Substitutions in a minibinder against a Cuscuta HMA domain-containing protein

The target is an HMA domain-containing protein from Cuscuta sect. Cleistogrammica.

Target sequence: MSNHEVCGMEMRINLDCPACCKKMDRILLRMKEIEKRKIDGKNNMVVVCGRFDYAEVAIKIRKKMRRRVEILDVQMFTAQPE

Starting binder sequence: MSLREEARRAFERWAEEEGDLGPEERRELLRIYEEYAERFGVKAAANFFVRDPDESPEEFRRRARESGRRLIRRAQ

Folding the sequences together gives this model.
């Protein structure tokens, strides 16, 4: 029962090539805790949304992509669709 | 133990490994590390403040400063 807060996290990560963007999309798709994602390869930005521990997600992405991840912002939302 | 205390201890361990920081640089980097850790947690800071094998100390300090500027402007 507890509060199920949705976390939105914005990250900067090098996505200079189309293959990198495809790899990122595949990685995020397989992470069930991620409910929504937006990859902006042009600006080296990734936004993810879901019910997760954001530090763990950033660690997973760094390890899977083998490149540095900078967290730019984290926001918590109440999931109340109307 | 507070998040700030945890962050300081983690930073001190990292700074010992770097070994070659001037007092001014150490103070600046500590402040950035603390801000990042206060905003995102010590685990996230440790994940970001890791120098890659092919990254020079100067390159690492440059990106840390850029991240700190971003954080300080937002914390305003």
């Amino acid at each position: 029962m507890s509060n199920h807060e949705v976390c939105g996290m914005e990250m900067r990560i090098n996505l200079d090539c189309p293959a990198c963007c495809k790899k990122m999309d595949r990685i995020l798709l397989r992470m069930k805790e991620i409910e929504k994602r937006k990859i902006d390869g042009k600006n080296n930005m990734v936004v993810v949304c879901g019910r997760f521990d954001y530090a763990e997600v950033a660690i997973k992405i760094r390890k899977k992509m083998r490149r540095r991840v900078e967290i730019l912002d984290v926001q918590m939302f109440t999931a109340q669709p109307e | 133990m507070s998040l700030r205390e945890e962050a300081r201890r983690a930073f001190e361990r990292w700074a010992e490994e770097e070994g070659d920081l001037g007092p001014e640089e150490r103070r600046e980097l500590l402040r950035i590390y603390e801000e990042y850790a206060e905003r995102f947690g010590v685990k996230a800071a440790a994940n970001f403040f890791v120098r890659d094998p092919d990254e020079s100390p100067e390159e690492f300090r440059r990106r840390a400063r850029e991240s700190g500027r971003r954080l300080i402007r937002r914390a305003q």

All structures and binding effects described here come from computation, not measurement.

Round 1 makes the substitutions F40L, K43F and E55P in the starting binder, our first incumbent. The variant is predicted to bind much more weakly. In the incumbent, F40 on helix 2 rests against target I71, D73 and V74, while K43 on helix 3 forms salt bridges with target D53 and E56. Leucine offers less packing surface, phenylalanine cannot pair with acids, and proline constrains the loop. Any of these could matter, but the variant has no reliable modelled placement, so its contacts are unknown.

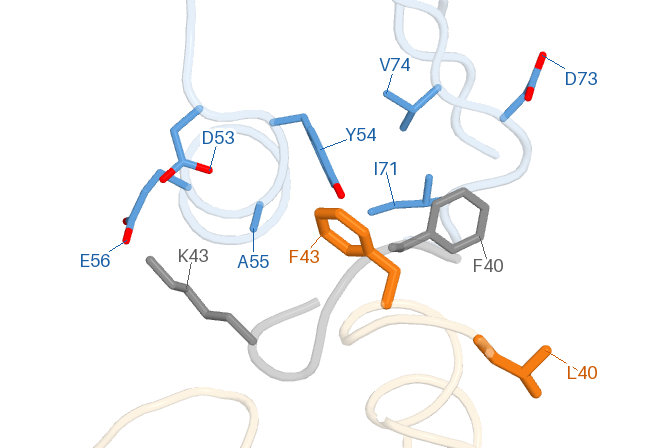
F40L and K43F overlaid on the incumbent's pose near target D53, E56 and I71, with old side chains gray, new ones orange and target residues blue. These views use one predicted model apiece and draw its polar contacts as dashes; some don't hold up in repeat predictions, and the text doesn't count them.

Round 2 tries F48H and R74Q, which are expected to reduce affinity. Binder F48 on helix 3 lies against target E70, whereas R74 on helix 4 only grazes target L72 and D73. The smaller, more polar histidine may pack less well, though the new arrangement is uncertain and neither change is tested alone.

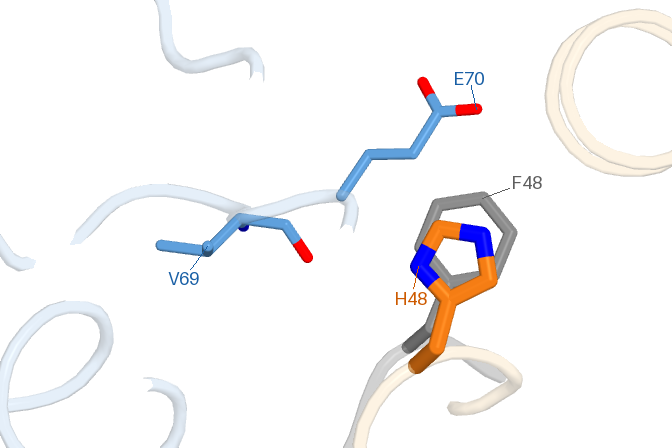
F48H beside target V69 and E70.

Round 3 combines F40W with A44M, and the pair is predicted to weaken binding greatly. Binder A44 on helix 3 lightly brushes target A55 and I71, and F40 also meets that isoleucine. Both replacements add bulk, so crowding is a reasonable inference, although no dependable complex emerges to show it.

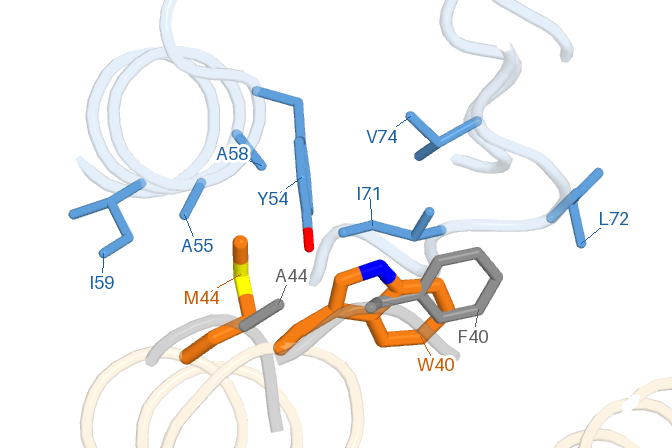
F40W and A44M among target Y54, A55, I59 and I71.

Round 4 introduces R39E, E55A and R70E. This is expected to be a far weaker binder. Binder R39 and E55 make only glancing contact with target Y54 and R68, respectively, but R70 on helix 4 forms a salt bridge with target E70. Reversing its charge could set acid against acid, perhaps outweighing any relief of repulsion from nearby target R12.

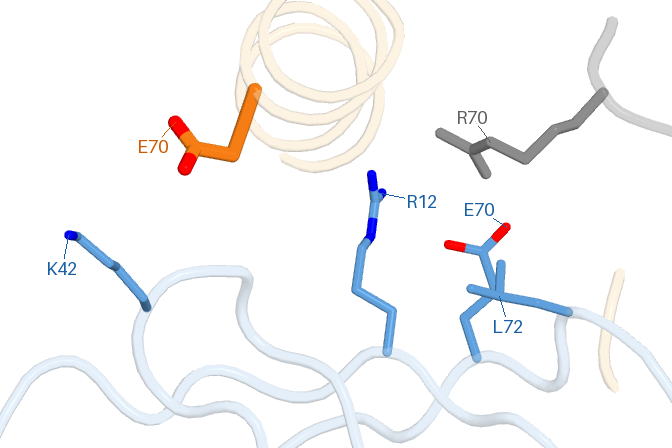
R70E overlaid on the incumbent's pose near target R12, E70 and L72.

In round 5, Y36V, R70Q and R74S are predicted to diminish binding sharply. Binder Y36 on helix 2 hydrogen-bonds to the backbone of target I71, in a strand. Valine has neither the reach nor the hydroxyl for that bond, and the other substitutions remove positive charges near target E70 and D73. These possible costs cannot be separated.

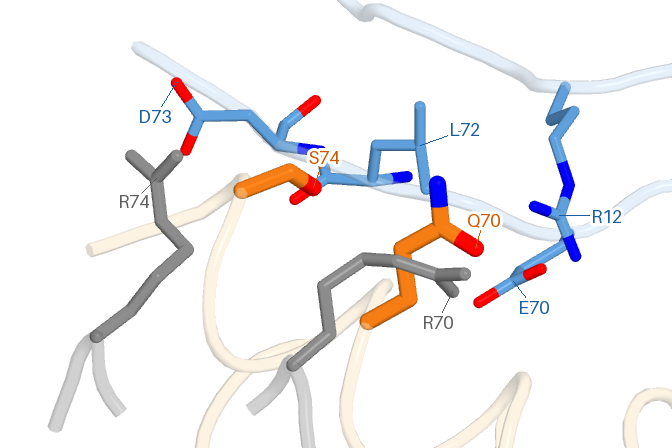
R70Q and R74S overlaid on the incumbent's pose near target R12, E70, L72 and D73.

Round 6 pairs G41Y with S67R, giving a variant predicted to bind far more weakly. Binder G41 sits in a loop at the fringe of target Y54, and S67 on helix 4 hydrogen-bonds to target E70. Arginine might seem a good partner for that acid, but it may be too long for a site that serine already reaches. Replacing glycine could also strain the loop.

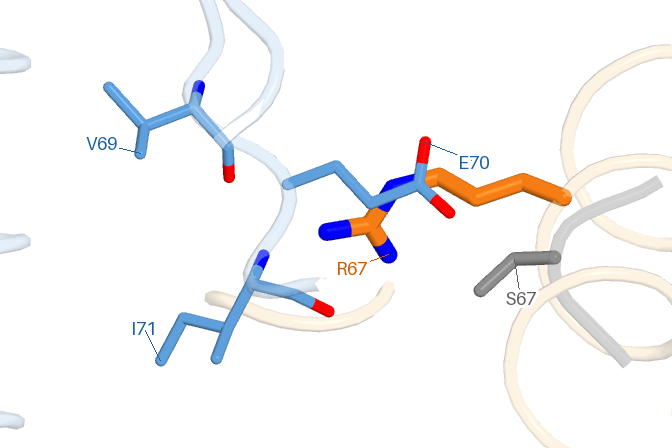
S67R overlaid on the incumbent's pose beside target V69, E70 and I71.

Round 7 tests E55R and R70K, which are expected to reduce affinity substantially. Lysine keeps the charge that binder R70 presents to target E70, but with shorter reach and different hydrogen-bonding geometry. Meanwhile, E55R puts a positive loop residue near target R68, where repulsion is plausible. The modelled complex is too uncertain to decide between these explanations.

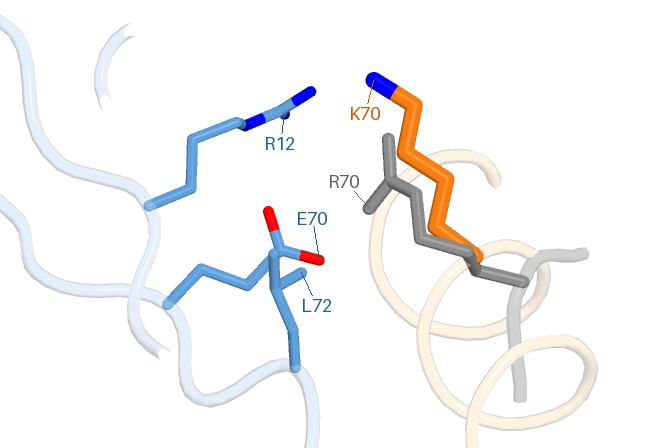
R70K overlaid on the incumbent's pose near target R12, E70 and L72.

Round 8 makes F40Y, K43R and F48K. Together they are predicted to weaken binding. The first two are conservative, keeping a ring for target I71 and a positive charge for target D53 and E56. F48K is the larger chemical change, removing the ring that lies against target E70. That makes it a suspect, but nothing here isolates it.

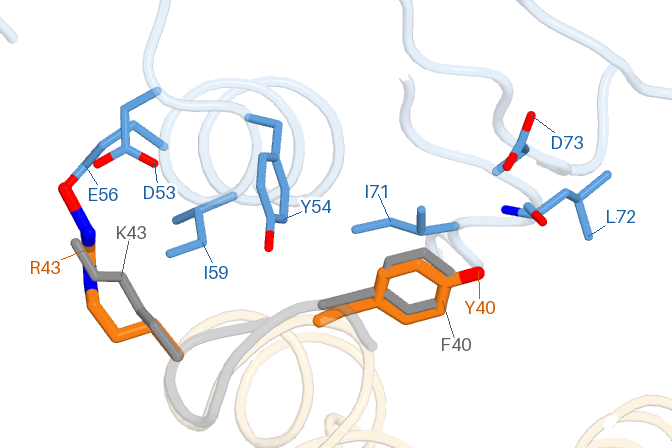
F40Y and K43R with target D53, Y54, E56 and I71.

Round 9 brings in R39W and N47Y, and the result is expected to be a much weaker binder. Binder N47 on helix 3 fits against target I59 and R62 and hydrogen-bonds to the latter. Tyrosine may be too large for this spot against the target helix. R39W also trades charge for a bulky ring near target Y54, with unknown effect.

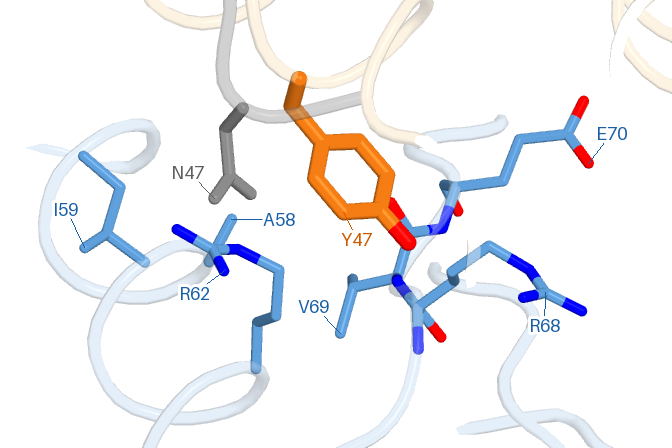
N47Y overlaid on the incumbent's pose among target A58, I59, R62 and V69.

In round 10, F48R and E66A are predicted to diminish binding greatly. Binder E66 on helix 4 has no lasting contact with the target, which points toward the loss of F48's packing against target E70. Arginine could in principle pair with that glutamate, but a flat ring may suit the site better, especially with positive target R68 in the vicinity.

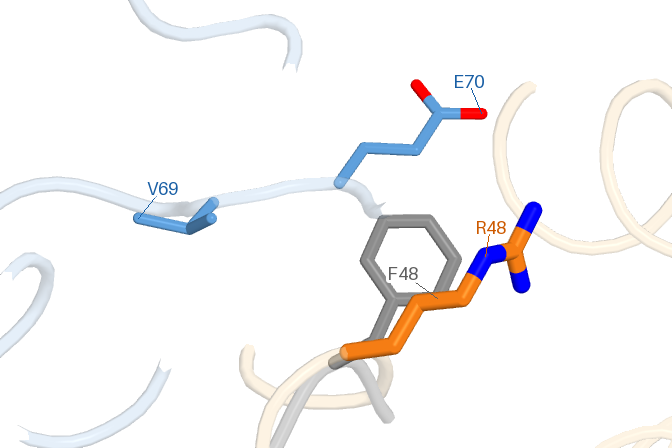
F48R next to target V69 and E70.

Round 11 combines F40Y with N47A. The variant is predicted to bind more tightly and becomes the incumbent, carrying both forward. Binder Y40 keeps the hydrogen bond from its backbone to target Y54 and the packing against target I71 and V74, and now leans on target Y54 in place of D73. Binder A47 gives up asparagine's hydrogen bond but nestles against target A58, I59 and R62, and its backbone bonds to that of target V69.

Elsewhere, binder K43, F48 and V50 gain packing against target E56, R68 and R62, respectively, while binder R70 loses its salt bridge. The small alanine may let the backbones approach more closely, although the credit cannot be divided between the substitutions.

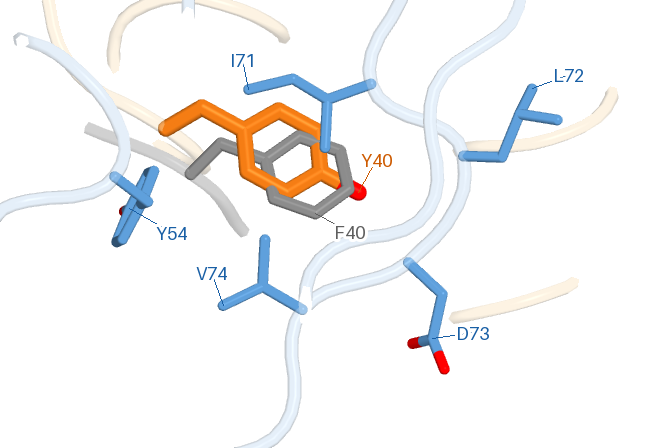
F40Y with target Y54, I71, D73 and V74.

Round 12 applies Y40F, V50D and R63Y to the new incumbent. They are predicted to weaken binding severely. Y40F removes a hydroxyl near target Y54, V50D puts an acid where the loop's valine touches target R62, and R63Y removes a positive charge on helix 4 close to target R68. The charge changes look helpful on paper, so the old contacts do not explain the result, and no trustworthy new ones are available.

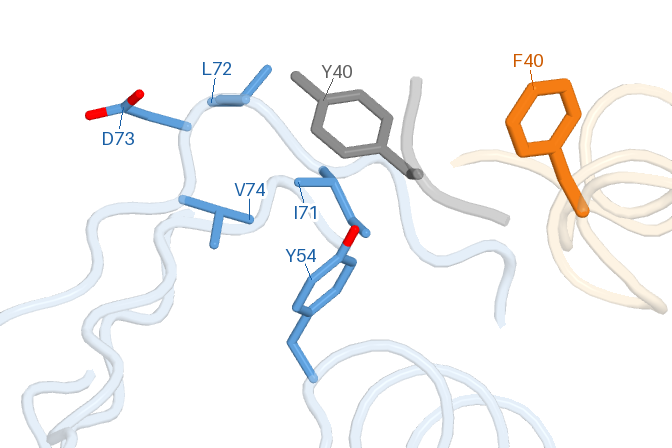
Y40F overlaid on the incumbent's pose near target Y54, I71 and V74.

Round 13 tries D54Q and F60W. Predicted affinity is essentially unchanged, and neither is kept. Binder Q54, in a loop, just reaches target R67, where the aspartate had no steady partner. W60 on helix 4 lies against target R68 as phenylalanine did, suggesting that either ring serves. Binder F48 gains packing with target V69, and binder R63 and R70 gain salt bridges to target E70, so extra contacts need not mean tighter predicted binding.

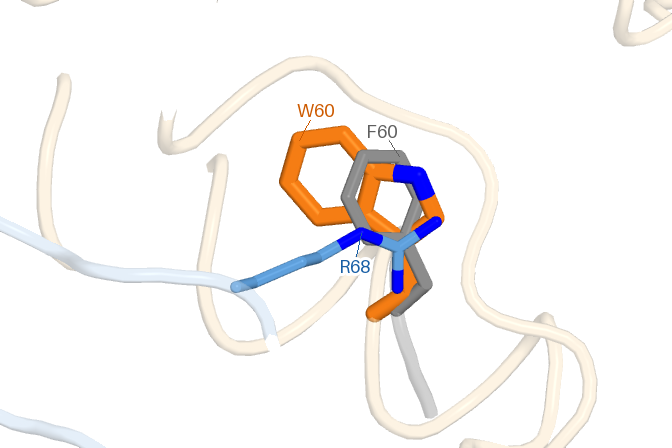
F60W beside target R68.

Round 14 makes Y36F and Y40Q, which are expected to reduce affinity markedly. Phenylalanine lacks the hydroxyl that binder Y36 offers to the backbone of target I71. Glutamine removes the ring that binder Y40 sets against target Y54, I71 and V74. Either loss could loosen the hold of helix 2 on the target strand.

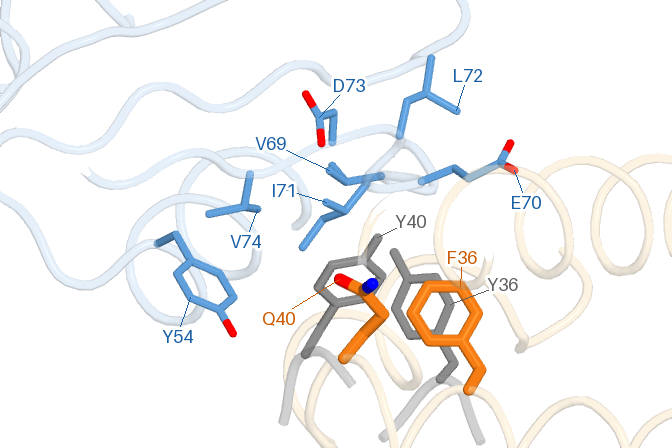
Y40Q and Y36F overlaid on the incumbent's pose near target Y54, I71 and V74.

With Y36L, R39N and Y40R, the round 15 variant is predicted to bind much more weakly. Leucine cannot supply the side-chain hydrogen bond to target I71, and arginine brings a flexible, charged group to a largely nonpolar patch. Binder R39 only skims target Y54, so its replacement seems the less likely cause, though that remains an inference.

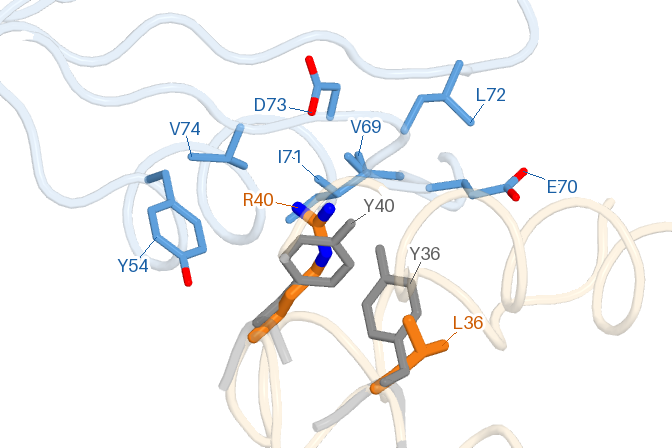
Y40R and Y36L overlaid on the incumbent's pose near target Y54, I71 and V74.

Round 16 introduces A46W, D52N and E55Q, and the set is predicted to diminish binding steeply. In the incumbent's loop, D52 lies against target R67 and R68 and hydrogen-bonds to the latter's backbone, while E55 forms a salt bridge with target R68. The amides remove negative charge facing these arginines. Tryptophan on helix 3 may also crowd target I59 and R62, which alanine scarcely reaches.

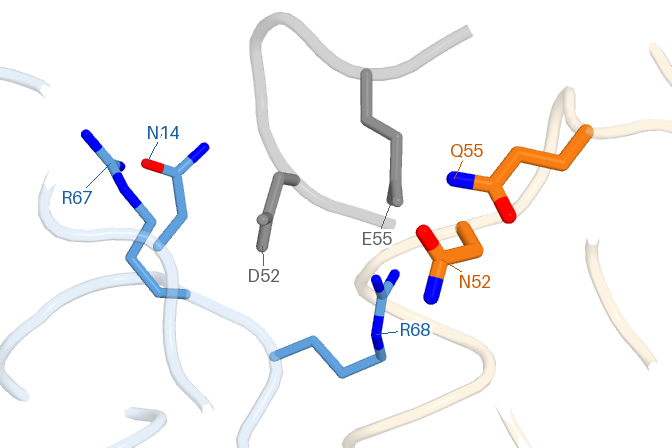
D52N and E55Q overlaid on the incumbent's pose near target N14, R67 and R68.

Round 17 combines Y40F, V50D and I72R. This is expected to be a far stronger binder, and it becomes the incumbent. Binder F40 keeps its backbone bond to target Y54 and now packs along target I71, L72, D73 and V74. Where valine simply touched target R62, the backbone of binder D50 hydrogen-bonds to target R62 and R68, and its negative charge plausibly suits that basic patch. The backbones of binder A47 and F48 gain bonds to target R62 and R68, respectively, and binder K43 gains a salt bridge with target D53. In exchange, A47 loses its packing with target A58 and R62 and its bond to target V69.

Binder position 72, on helix 4, has no persistent target contact before or after. Yet round 12 shared Y40F and V50D and went the other way. The difference lies in keeping binder R63, adding R72, or both, and the contacts do not settle which.

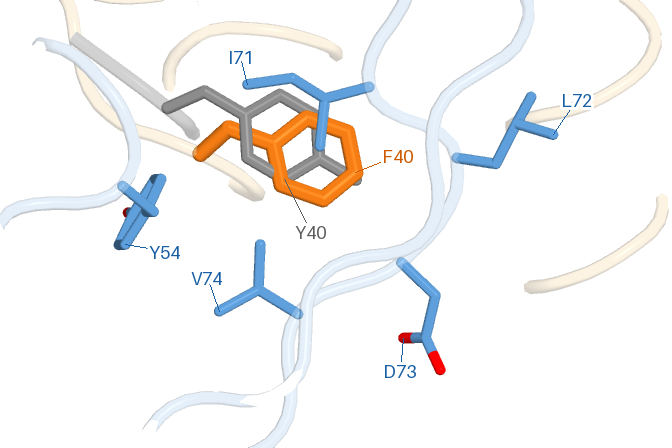
Y40F with target Y54, I71, L72, D73 and V74.

The round 17 design is the best overall and is predicted to bind much more tightly than the start, with a confidently modelled interface. Its net substitutions are N47A, V50D and I72R.

Final binder sequence: MSLREEARRAFERWAEEEGDLGPEERRELLRIYEEYAERFGVKAAAAFFDRDPDESPEEFRRRARESGRRLRRRAQ

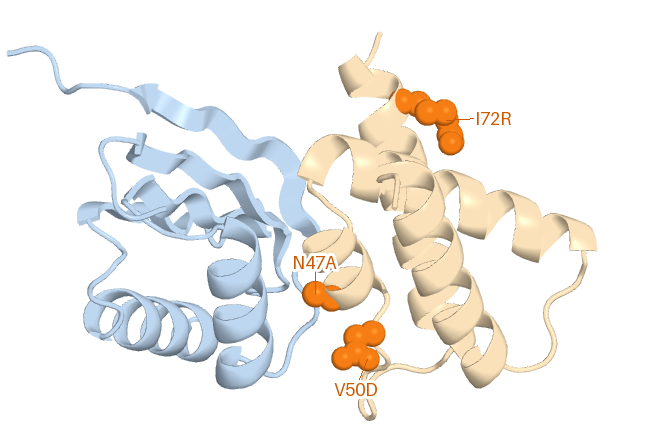
The whole final complex, with the target pale blue, the binder pale orange and side chains that differ from the start as orange spheres.

The predictions favor a binder that meets the target strand from E70 to V74 with aromatic side chains: tyrosine at binder position 36 to bond with the backbone, phenylalanine or tyrosine at 40, and phenylalanine at 48. Facing the target helix, they favor lysine at 43 for target D53 and E56, and a small residue such as alanine at 47. Around target R62 and R68, the best design offers backbone hydrogen bonds, acidic loop residues at 50, 52 and 55, and a ring at 60. On helix 4 it holds S67 and R70 against target E70, pairs R74 with target E10, and carries arginines at 63 and 72 whose roles remain unexplained.

The predictions disfavor removing those rings, adding bulk at binder positions 41, 44, 46, 47 or 67, and stripping the loop of its negative charge. Because every round changes several residues at once, these preferences are inferred from combinations, and a substitution that fares poorly in one set may do well in another.